# A nanobody on the surface of a DUF3540 protein

The surface we are looking at belongs to a DUF3540 domain-containing protein from Myxococcota. A proline-rich loop runs alongside strands bearing lysine, arginine and histidine, and our binder, a nanobody of 118 residues, lies across both. Every structure and outcome you will meet is a model's prediction, and none comes from an experiment.

Here is the target: MSDSSASSEGARGAHLAWAKGGTAELVSLADDAIVLRSTTPAPPGARLEATFEGRAVKIKSHGTHKEADGSFTLKGRLVDANRELRDALARVAQGVG

And here is the starting nanobody: QVQLVESGGGLVQAGGSLRLSCVVSGSISSRYSFGWYRQAPGKQRELVAAIDDDDDTDYVDSVKGRFTISKDNAKKTVYLQMNSLKPEDTADYFCNLSQFGYGYIQVWGQGTQVTVSS

This is the structural model for those sequences.
């Protein structure tokens, strides 16, 4: 029998929830440089707060680019990330890929 | 209370250079970001370059290696050095100051026109 893709846990792993509303998905992470696909924009220099798997995430925006589907590609840098958060994000970035 | 005044725009031939200046009056918070944005007719205003209080910079790919953002804190002035100008750089250029505290407070200049002829 074929493997079924039947999980009620749809989009998971890479999701961040913005404190001010909206979500983002992790696109890539290299050291502190992070790229996200976000539902909301942010100007460069903005310090953003989110949660990821119950952990606080702080990101300094380097700006957003609006995509054709209305989402935003956000480039930024992790701020004050501890080892546990870094490991969790790195696991998801590698596992999704 | 905070005002931005741009200058330095004009008409220039392709391959030429211009330097835009943005002078800030008023008090600037300790956490901030300056941006140069541009808007061509019929297009969205787009970020061109940004520099913040940590001197962290970023550029849109189409201007990397040609444009340089810088600031002079003593003169409260932000610059955009634009080299190797192309006709597609033709736009109104706007200076922006984003100040960070309780939320975002943004201030915009009135803009300066750059026209690059071929």
């Amino acid at each position: 029998m074929s493997d079924s893709s039947a999980s009620s846990e749809g989009a998971r792993g890479a999701h961040l929830a913005w404190a001010k509303g909206g979500t983002a998905e992790l696109v890539s992470l290299a050291d502190d440089a992070i790229v996200l696909r976000s539902t909301t924009p942010a100007p460069p220099g903005a310090r953003l707060e989110a949660t990821f798997e119950g952990r606080a995430v702080k990101i300094k925006s380097h700006g957003t680019h609006k995509e054709a589907d209305g989402s935003f590609t956000l480039k930024g840098r992790l701020v004050d990330a501890n080892r546990e958060l870094r490991d969790a994000l790195a696991r998801v970035a590698q596992g999704v890929g | 209370q905070v005002q931005l005044v741009e200058s330095g725009g004009g008409l220039v031939q392709a391959g030429g250079s211009l330097r835009l200046s943005c002078v800030v009056s008023g008090s600037i918070s300790s956490r901030y970001s300056f941006g140069w944005y541009r808007q061509a007719p019929g297009k969205q205003r787009e970020l061109v370059a940004a520099i913040d209080d940590d001197d962290d910079t970023d550029y849109v790919d189409s201007v990397k290696g040609r444009f340089t953002i810088s600031k002079d804190n003593a003169k409260k002035t932000v610059y955009l050095q634009m080299n190797s100008l192309k006709p597609e750089d033709t736009a109104d250029y706007f200076c922006n100051l984003s100040q960070f505290g309780y939320g975002y407070i943004q201030v915009w200049g009135q803009g300066t026109q750059v026209t690059v002829s071929s």

Numbering runs sequentially along each chain, without an antibody scheme. Every swap is in the binder, and each mutant is built on, and compared with, the best design so far.

## CDR1 and CDR2

We begin with R31Y in CDR1, where the arginine sits near a like charge, the target's R47. Once this swap is adopted, the binder is predicted to bind more loosely. The mutant has no reliable pose, so the contacts cannot tell us why removing an apparent repulsion costs something. We keep R31.

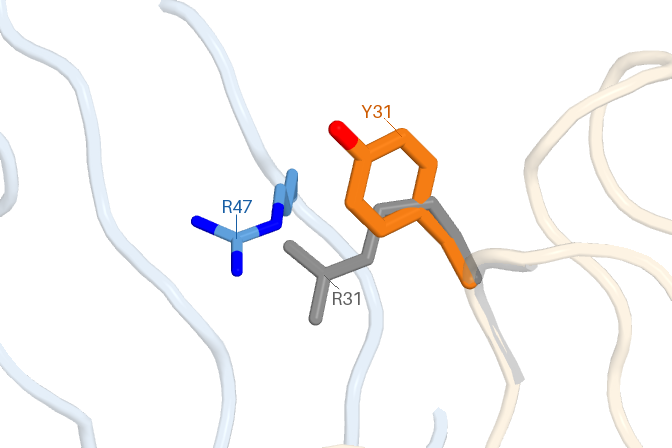
R31Y laid onto the earlier design's pose near target R47, with the old side chain gray, the new one orange and the target's residues blue. Each close-up shows one of several predicted models, with close polar atoms joined by dashes; the text goes by what most predictions agree on, which may be fewer bonds.

Next is A50K in CDR2, where the alanine rests against the target's P44. This swap may render the binder far less potent, and the model cannot place it with confidence. A long, charged side chain probably lacks room beside the proline, so alanine stays.

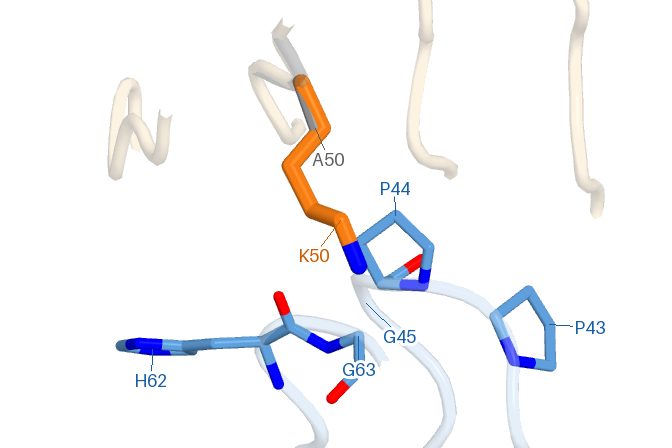
A50K laid onto the earlier design's pose, with target P44, G45 and H62.

D52W replaces a CDR2 aspartate that forms a salt bridge with the target's K60. Within the binding region, this swap is predicted to strongly disfavor binding. No dependable pose emerges. Tryptophan gives up the charge and adds bulk, and either could be responsible. D52 remains.

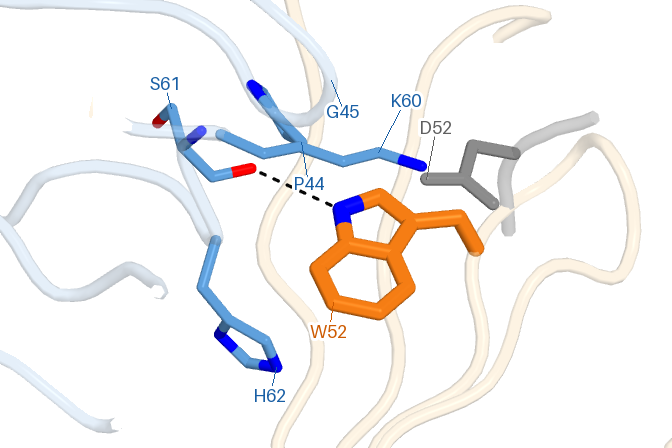
D52W with target G45, K60 and H62.

## The basic strands and the proline loop

Now we take D56E and Y104K together. D56, in CDR2, pairs with the target's R77, while Y104, in CDR3, lies against its P43 and A46. The pair is likely beneficial for binding, and it becomes the best design so far.

E56 keeps R77, packs and forms a salt bridge with the target's K60, and hydrogen-bonds to its H62. K104 makes no lasting contact. Elsewhere, binder R31 settles against target R47, and framework Q44 hydrogen-bonds to the backbone of target K66. Glutamate's extra reach is a plausible explanation, but this mutant cannot separate the swaps.

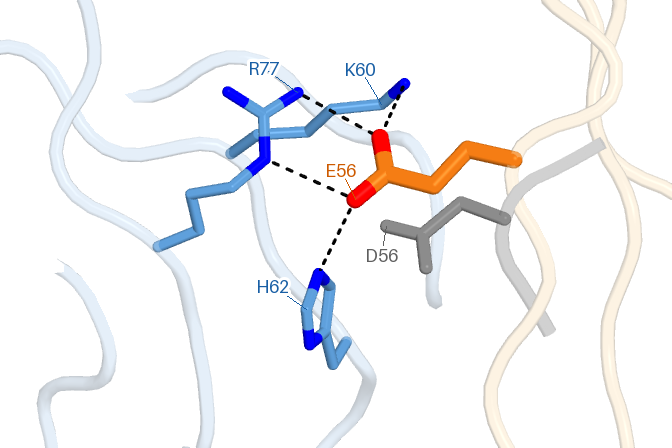
D56E with target K60, H62 and R77.

F100L changes a CDR3 phenylalanine that covers the target's P43, G45 and A46. Bearing this swap, the binder is predicted to bind more strongly, and we carry it forward. Leucine retains G45 and A46. Meanwhile, binder R31 gains a hydrogen bond to the target's G45 backbone, binder S33 packs on target P44, and binder E56 on target R77. Perhaps a smaller hydrophobic side chain lets its neighbors seat more closely.

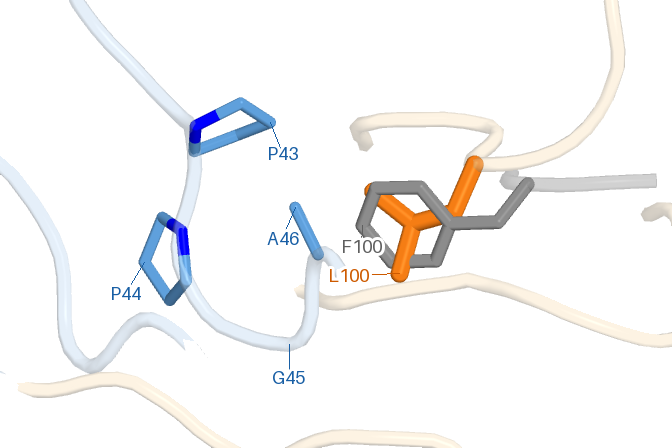
F100L with target P43, G45 and A46.

## Around G45 and H62

Consider S33A with D58Y. S33, in CDR1, lies against the target's P44 and hydrogen-bonds to its backbone. D58, in CDR2, touches the target's H62 and by now pairs with its K75. The prediction for the pair: a far worse binder, which we set aside.

A33 only grazes P44 and G45, and Y58 keeps H62 without the salt bridge. Binder R31 also loses its hold on target G45 and R47. The missing serine hydroxyl may matter, though either swap could be the cause.

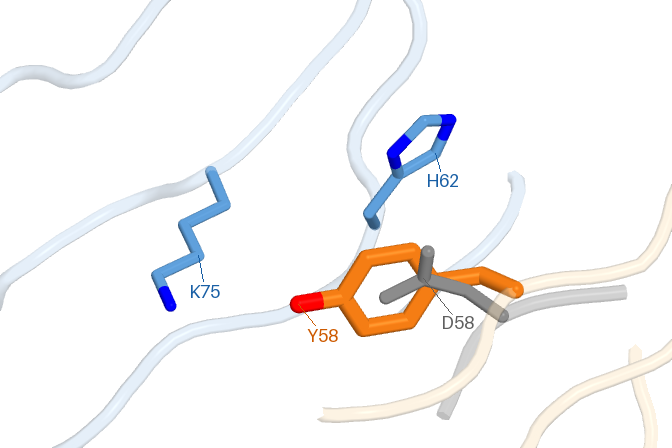
D58Y with target H62 and K75.

R31Q replaces an arginine that now bonds to the target's G45 backbone and lies along its R47. With glutamine adopted, the binder is expected to bind much more loosely, so R31 stays. Q31 hardly reaches R47, and binder D58 loses its bridge to target K75. Arginine's length and hydrogen bonding seem to outweigh the nearby like charge.

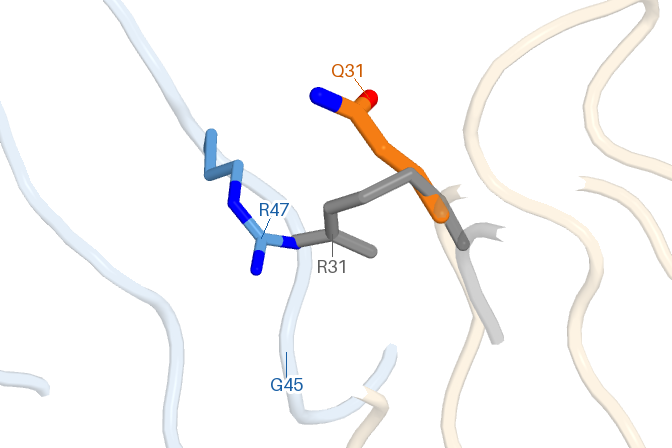
R31Q with target G45 and R47.

Now D58Y comes alone, replacing the aspartate that meets the target's H62 and K75. This swap may leave the binder about equally potent, and we retain D58. Tyrosine packs against the target's P44 and H62, while binder S33 loses its packing on P44. New packing may roughly offset the lost salt bridge. This also points to S33A, alone or in combination, as the trouble in the earlier pair.

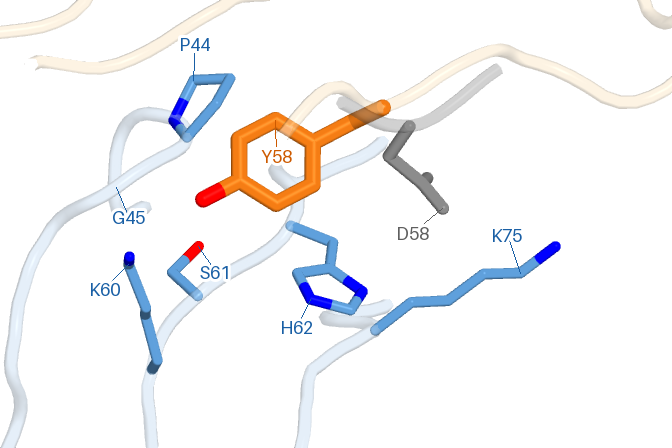
D58Y with target P44, H62 and K75.

R31L puts leucine in place of the arginine that contacts the target's G45 and R47. In the model, it strongly disfavors binding and leaves the pose uncertain. Leucine's side chain cannot donate a hydrogen bond, but glutamine's can and also fared badly, so reach and geometry probably matter too. We keep arginine.

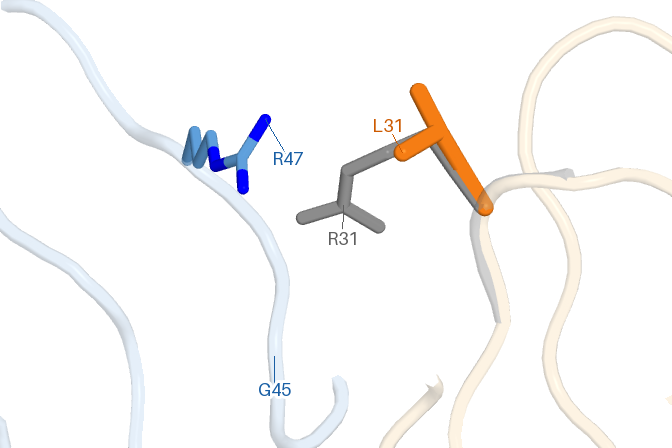
R31L laid onto the earlier design's pose, with target G45 and R47.

## Both sides of the proline loop

L100Q changes the leucine resting on the target's G45 and A46. It is likely very detrimental to binding, and we drop it. There is no trustworthy pose to inspect, but a polar amide would plausibly be a poor match for this small nonpolar patch.

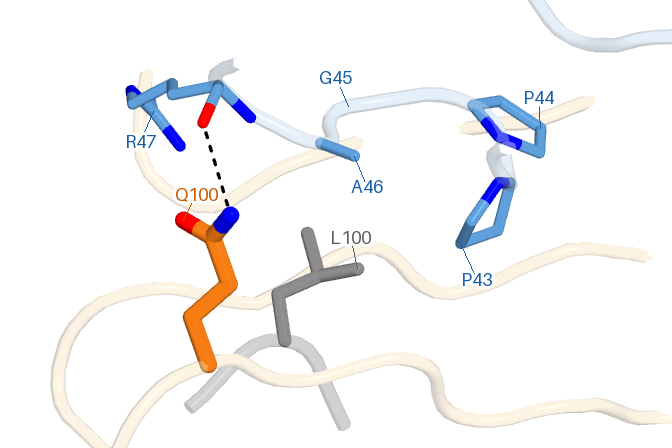
L100Q with target P43, G45 and A46.

S33R replaces the serine that packs and hydrogen-bonds at the target's P44. Bearing this swap, the binder is predicted to bind far less strongly, with no settled pose. Arginine can donate hydrogen bonds, but it is probably too long for a position so close to the target's backbone. Serine stays.

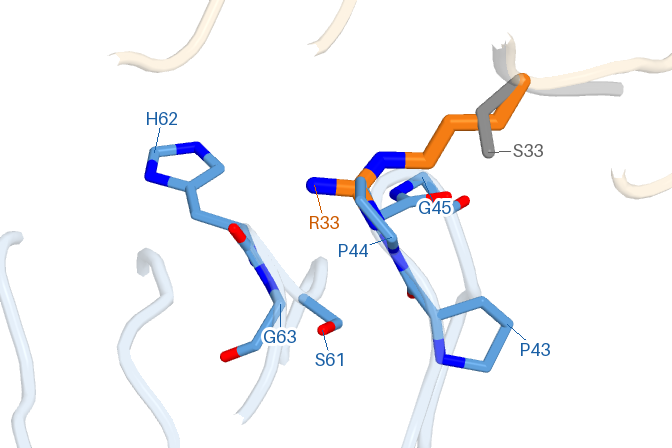
S33R laid onto the earlier design's pose, with target P43, P44 and G45.

Then come S33L and D52G together, replacing the serine at the target's P44 and the aspartate paired with its K60. The computed verdict: a far worse binder, also left behind. The model finds no convincing placement. Both a hydroxyl and a negative charge are gone, and we cannot divide the cost between them.

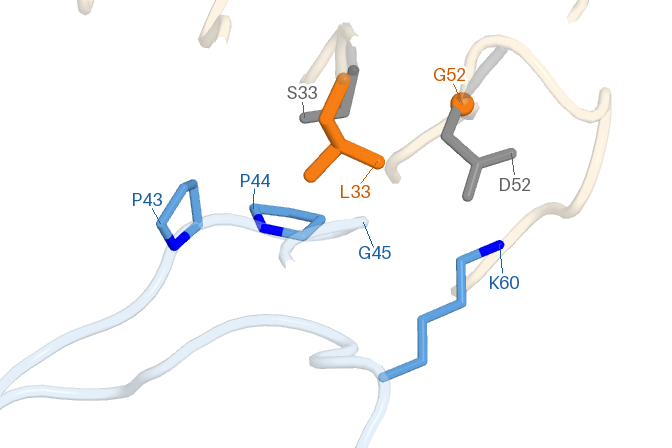
S33L and D52G laid onto the earlier design's pose, with target P44, G45 and K60.

## The CDR2 and CDR3 flanks

The next mutant combines E56S and L100F. E56 engages the target's K60, H62 and R77, and L100 covers its G45 and A46. Once these swaps are adopted, the binder is predicted to bind far more loosely, so neither is kept.

The pose shifts. F100 still meets G45 and A46, but S56 merely brushes the target's R47 and K60. Binder Y37, L47 and D52 find new partners, while R31 and S33 lose their hydrogen bonds to the target's backbone. Losing the acidic anchor may let the binder slide, although phenylalanine could contribute.

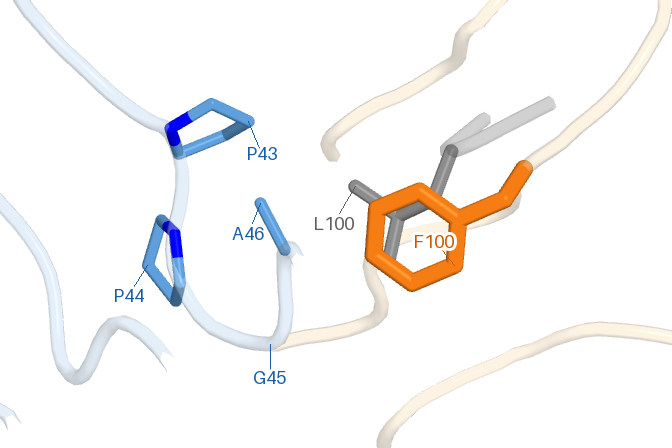
L100F with target P43, G45 and A46.

E56D with L100F changes the same glutamate on the basic strands and the same leucine on the loop. This pair may render the binder less potent, and we pass over it. D56 bridges the target's K60 and R77 but misses H62. F100 covers the target's P43, G45 and A46, while binder R31 loses its bond to G45, and binder S33 and S98 lose packing on the prolines. The drop is smaller than with serine at 56, suggesting that the negative charge is valuable.

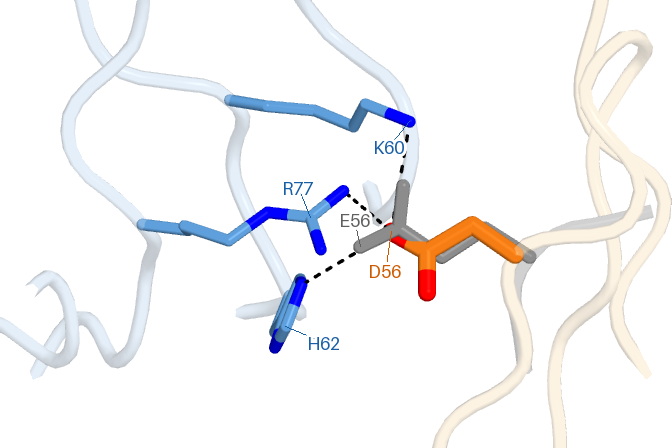
E56D with target K60, H62 and R77.

K104W replaces a CDR3 lysine that sits near a like charge, the target's K20. Within the binding region, this swap is predicted to favor binding, and it joins the best design so far. Tryptophan spreads over the target's A42, P43, A46 and L48, although binder E56 loses its packing on target R77. The broad ring probably buries nonpolar surface that lysine left unused, while also removing a repulsion.

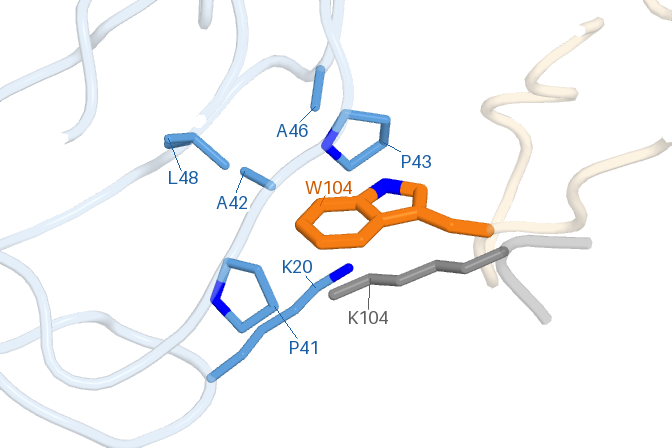
K104W with target K20, A42, P43, A46 and L48.

L100P changes a leucine that now touches the target's P43 as well as G45 and A46. It is likely highly detrimental to binding, so leucine stays. P100 holds no consistent contact. Binder D53 gains a bridge to target R47, but binder R31, S33 and D58 each lose an interaction. Proline is probably too short to cover the patch, and it may distort CDR3.

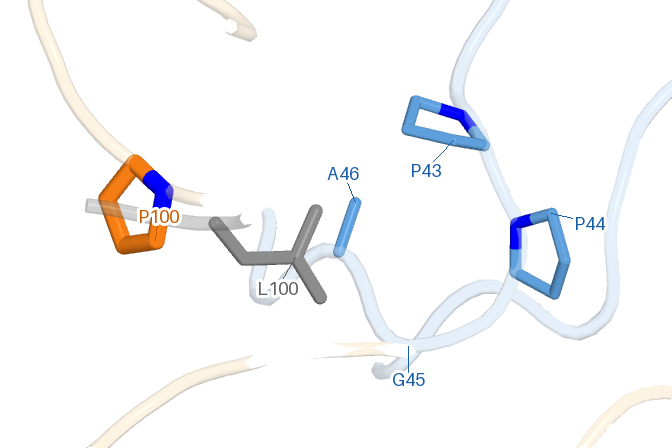
L100P with target P43, G45 and A46.

Now take R31Y with E56D. R31 contacts the target's G45 and R47, with K60 also nearby, and E56 binds its K60, H62 and R77. Bearing both swaps, the binder is expected to bind much less strongly, and we keep neither. Y31 lies against R47 without the G45 hydrogen bond, and D56 keeps its salt bridges without reaching H62. Both losses may contribute, and R31Y was already unfavorable on its own.

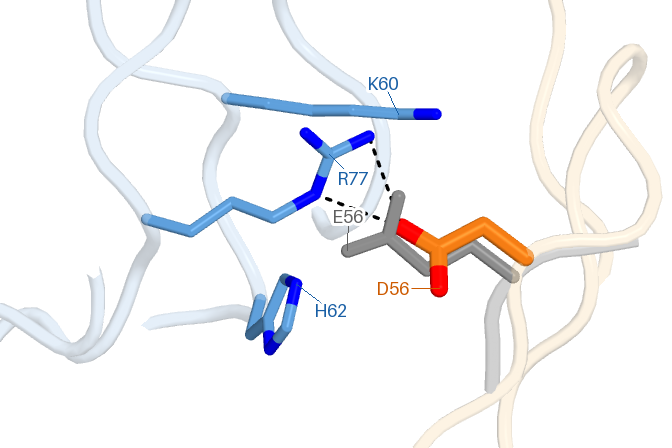
E56D with target K60, H62 and R77.

E56S, taken alone, removes the glutamate linking the target's K60, H62 and R77. The prediction: a far worse binder, with no clear pose. Serine has neither the charge nor the reach, which supports reading E56 as an anchor. We keep the glutamate.

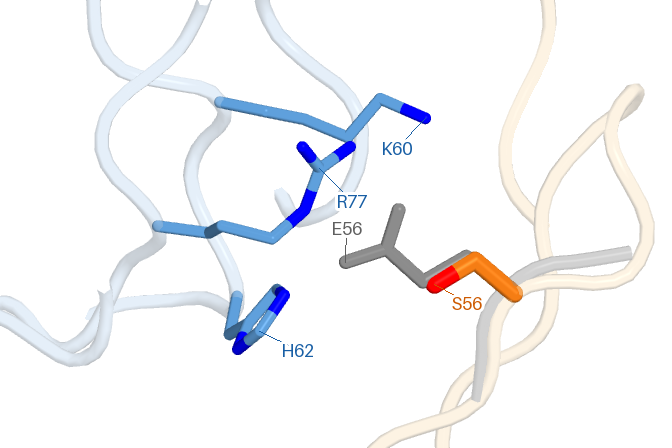
E56S laid onto the earlier design's pose, with target K60, H62 and R77.

## What this surface wants

The best design overall carries D56E, F100L and Y104W relative to the start. It is predicted to bind far better, and the model is confident of its interface.

Here is its sequence: QVQLVESGGGLVQAGGSLRLSCVVSGSISSRYSFGWYRQAPGKQRELVAAIDDDDETDYVDSVKGRFTISKDNAKKTVYLQMNSLKPEDTADYFCNLSQLGYGWIQVWGQGTQVTVSS

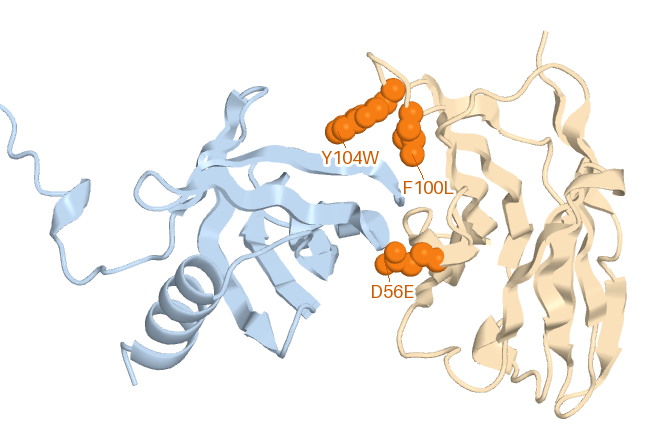
The whole final complex, with the target pale blue, the binder pale orange and the side chains that differ from the start as orange spheres.

On the target's basic strands, the predictions favor acidic partners. Binder D52 meets K60, D54 meets R47 and K60, and position 56 appears best served by a glutamate long enough to join K60, R77 and H62. Position 58 is more forgiving, with aspartate and tyrosine faring about equally.

Along the target's proline loop, they favor nonpolar side chains matched to the space: alanine at binder position 50 against P44, leucine at 100 over G45 and A46, and tryptophan at 104 reaching to L48. Binder S33 and R31 supply hydrogen bonds to the backbone of target P44 and G45.

The predictions argue against long side chains at binder positions 33 and 50, glutamine or proline at 100, and giving up the acids at 52 and 56. They also argue against replacing R31 just because it sits near like charges, since every replacement tried is computed to weaken binding.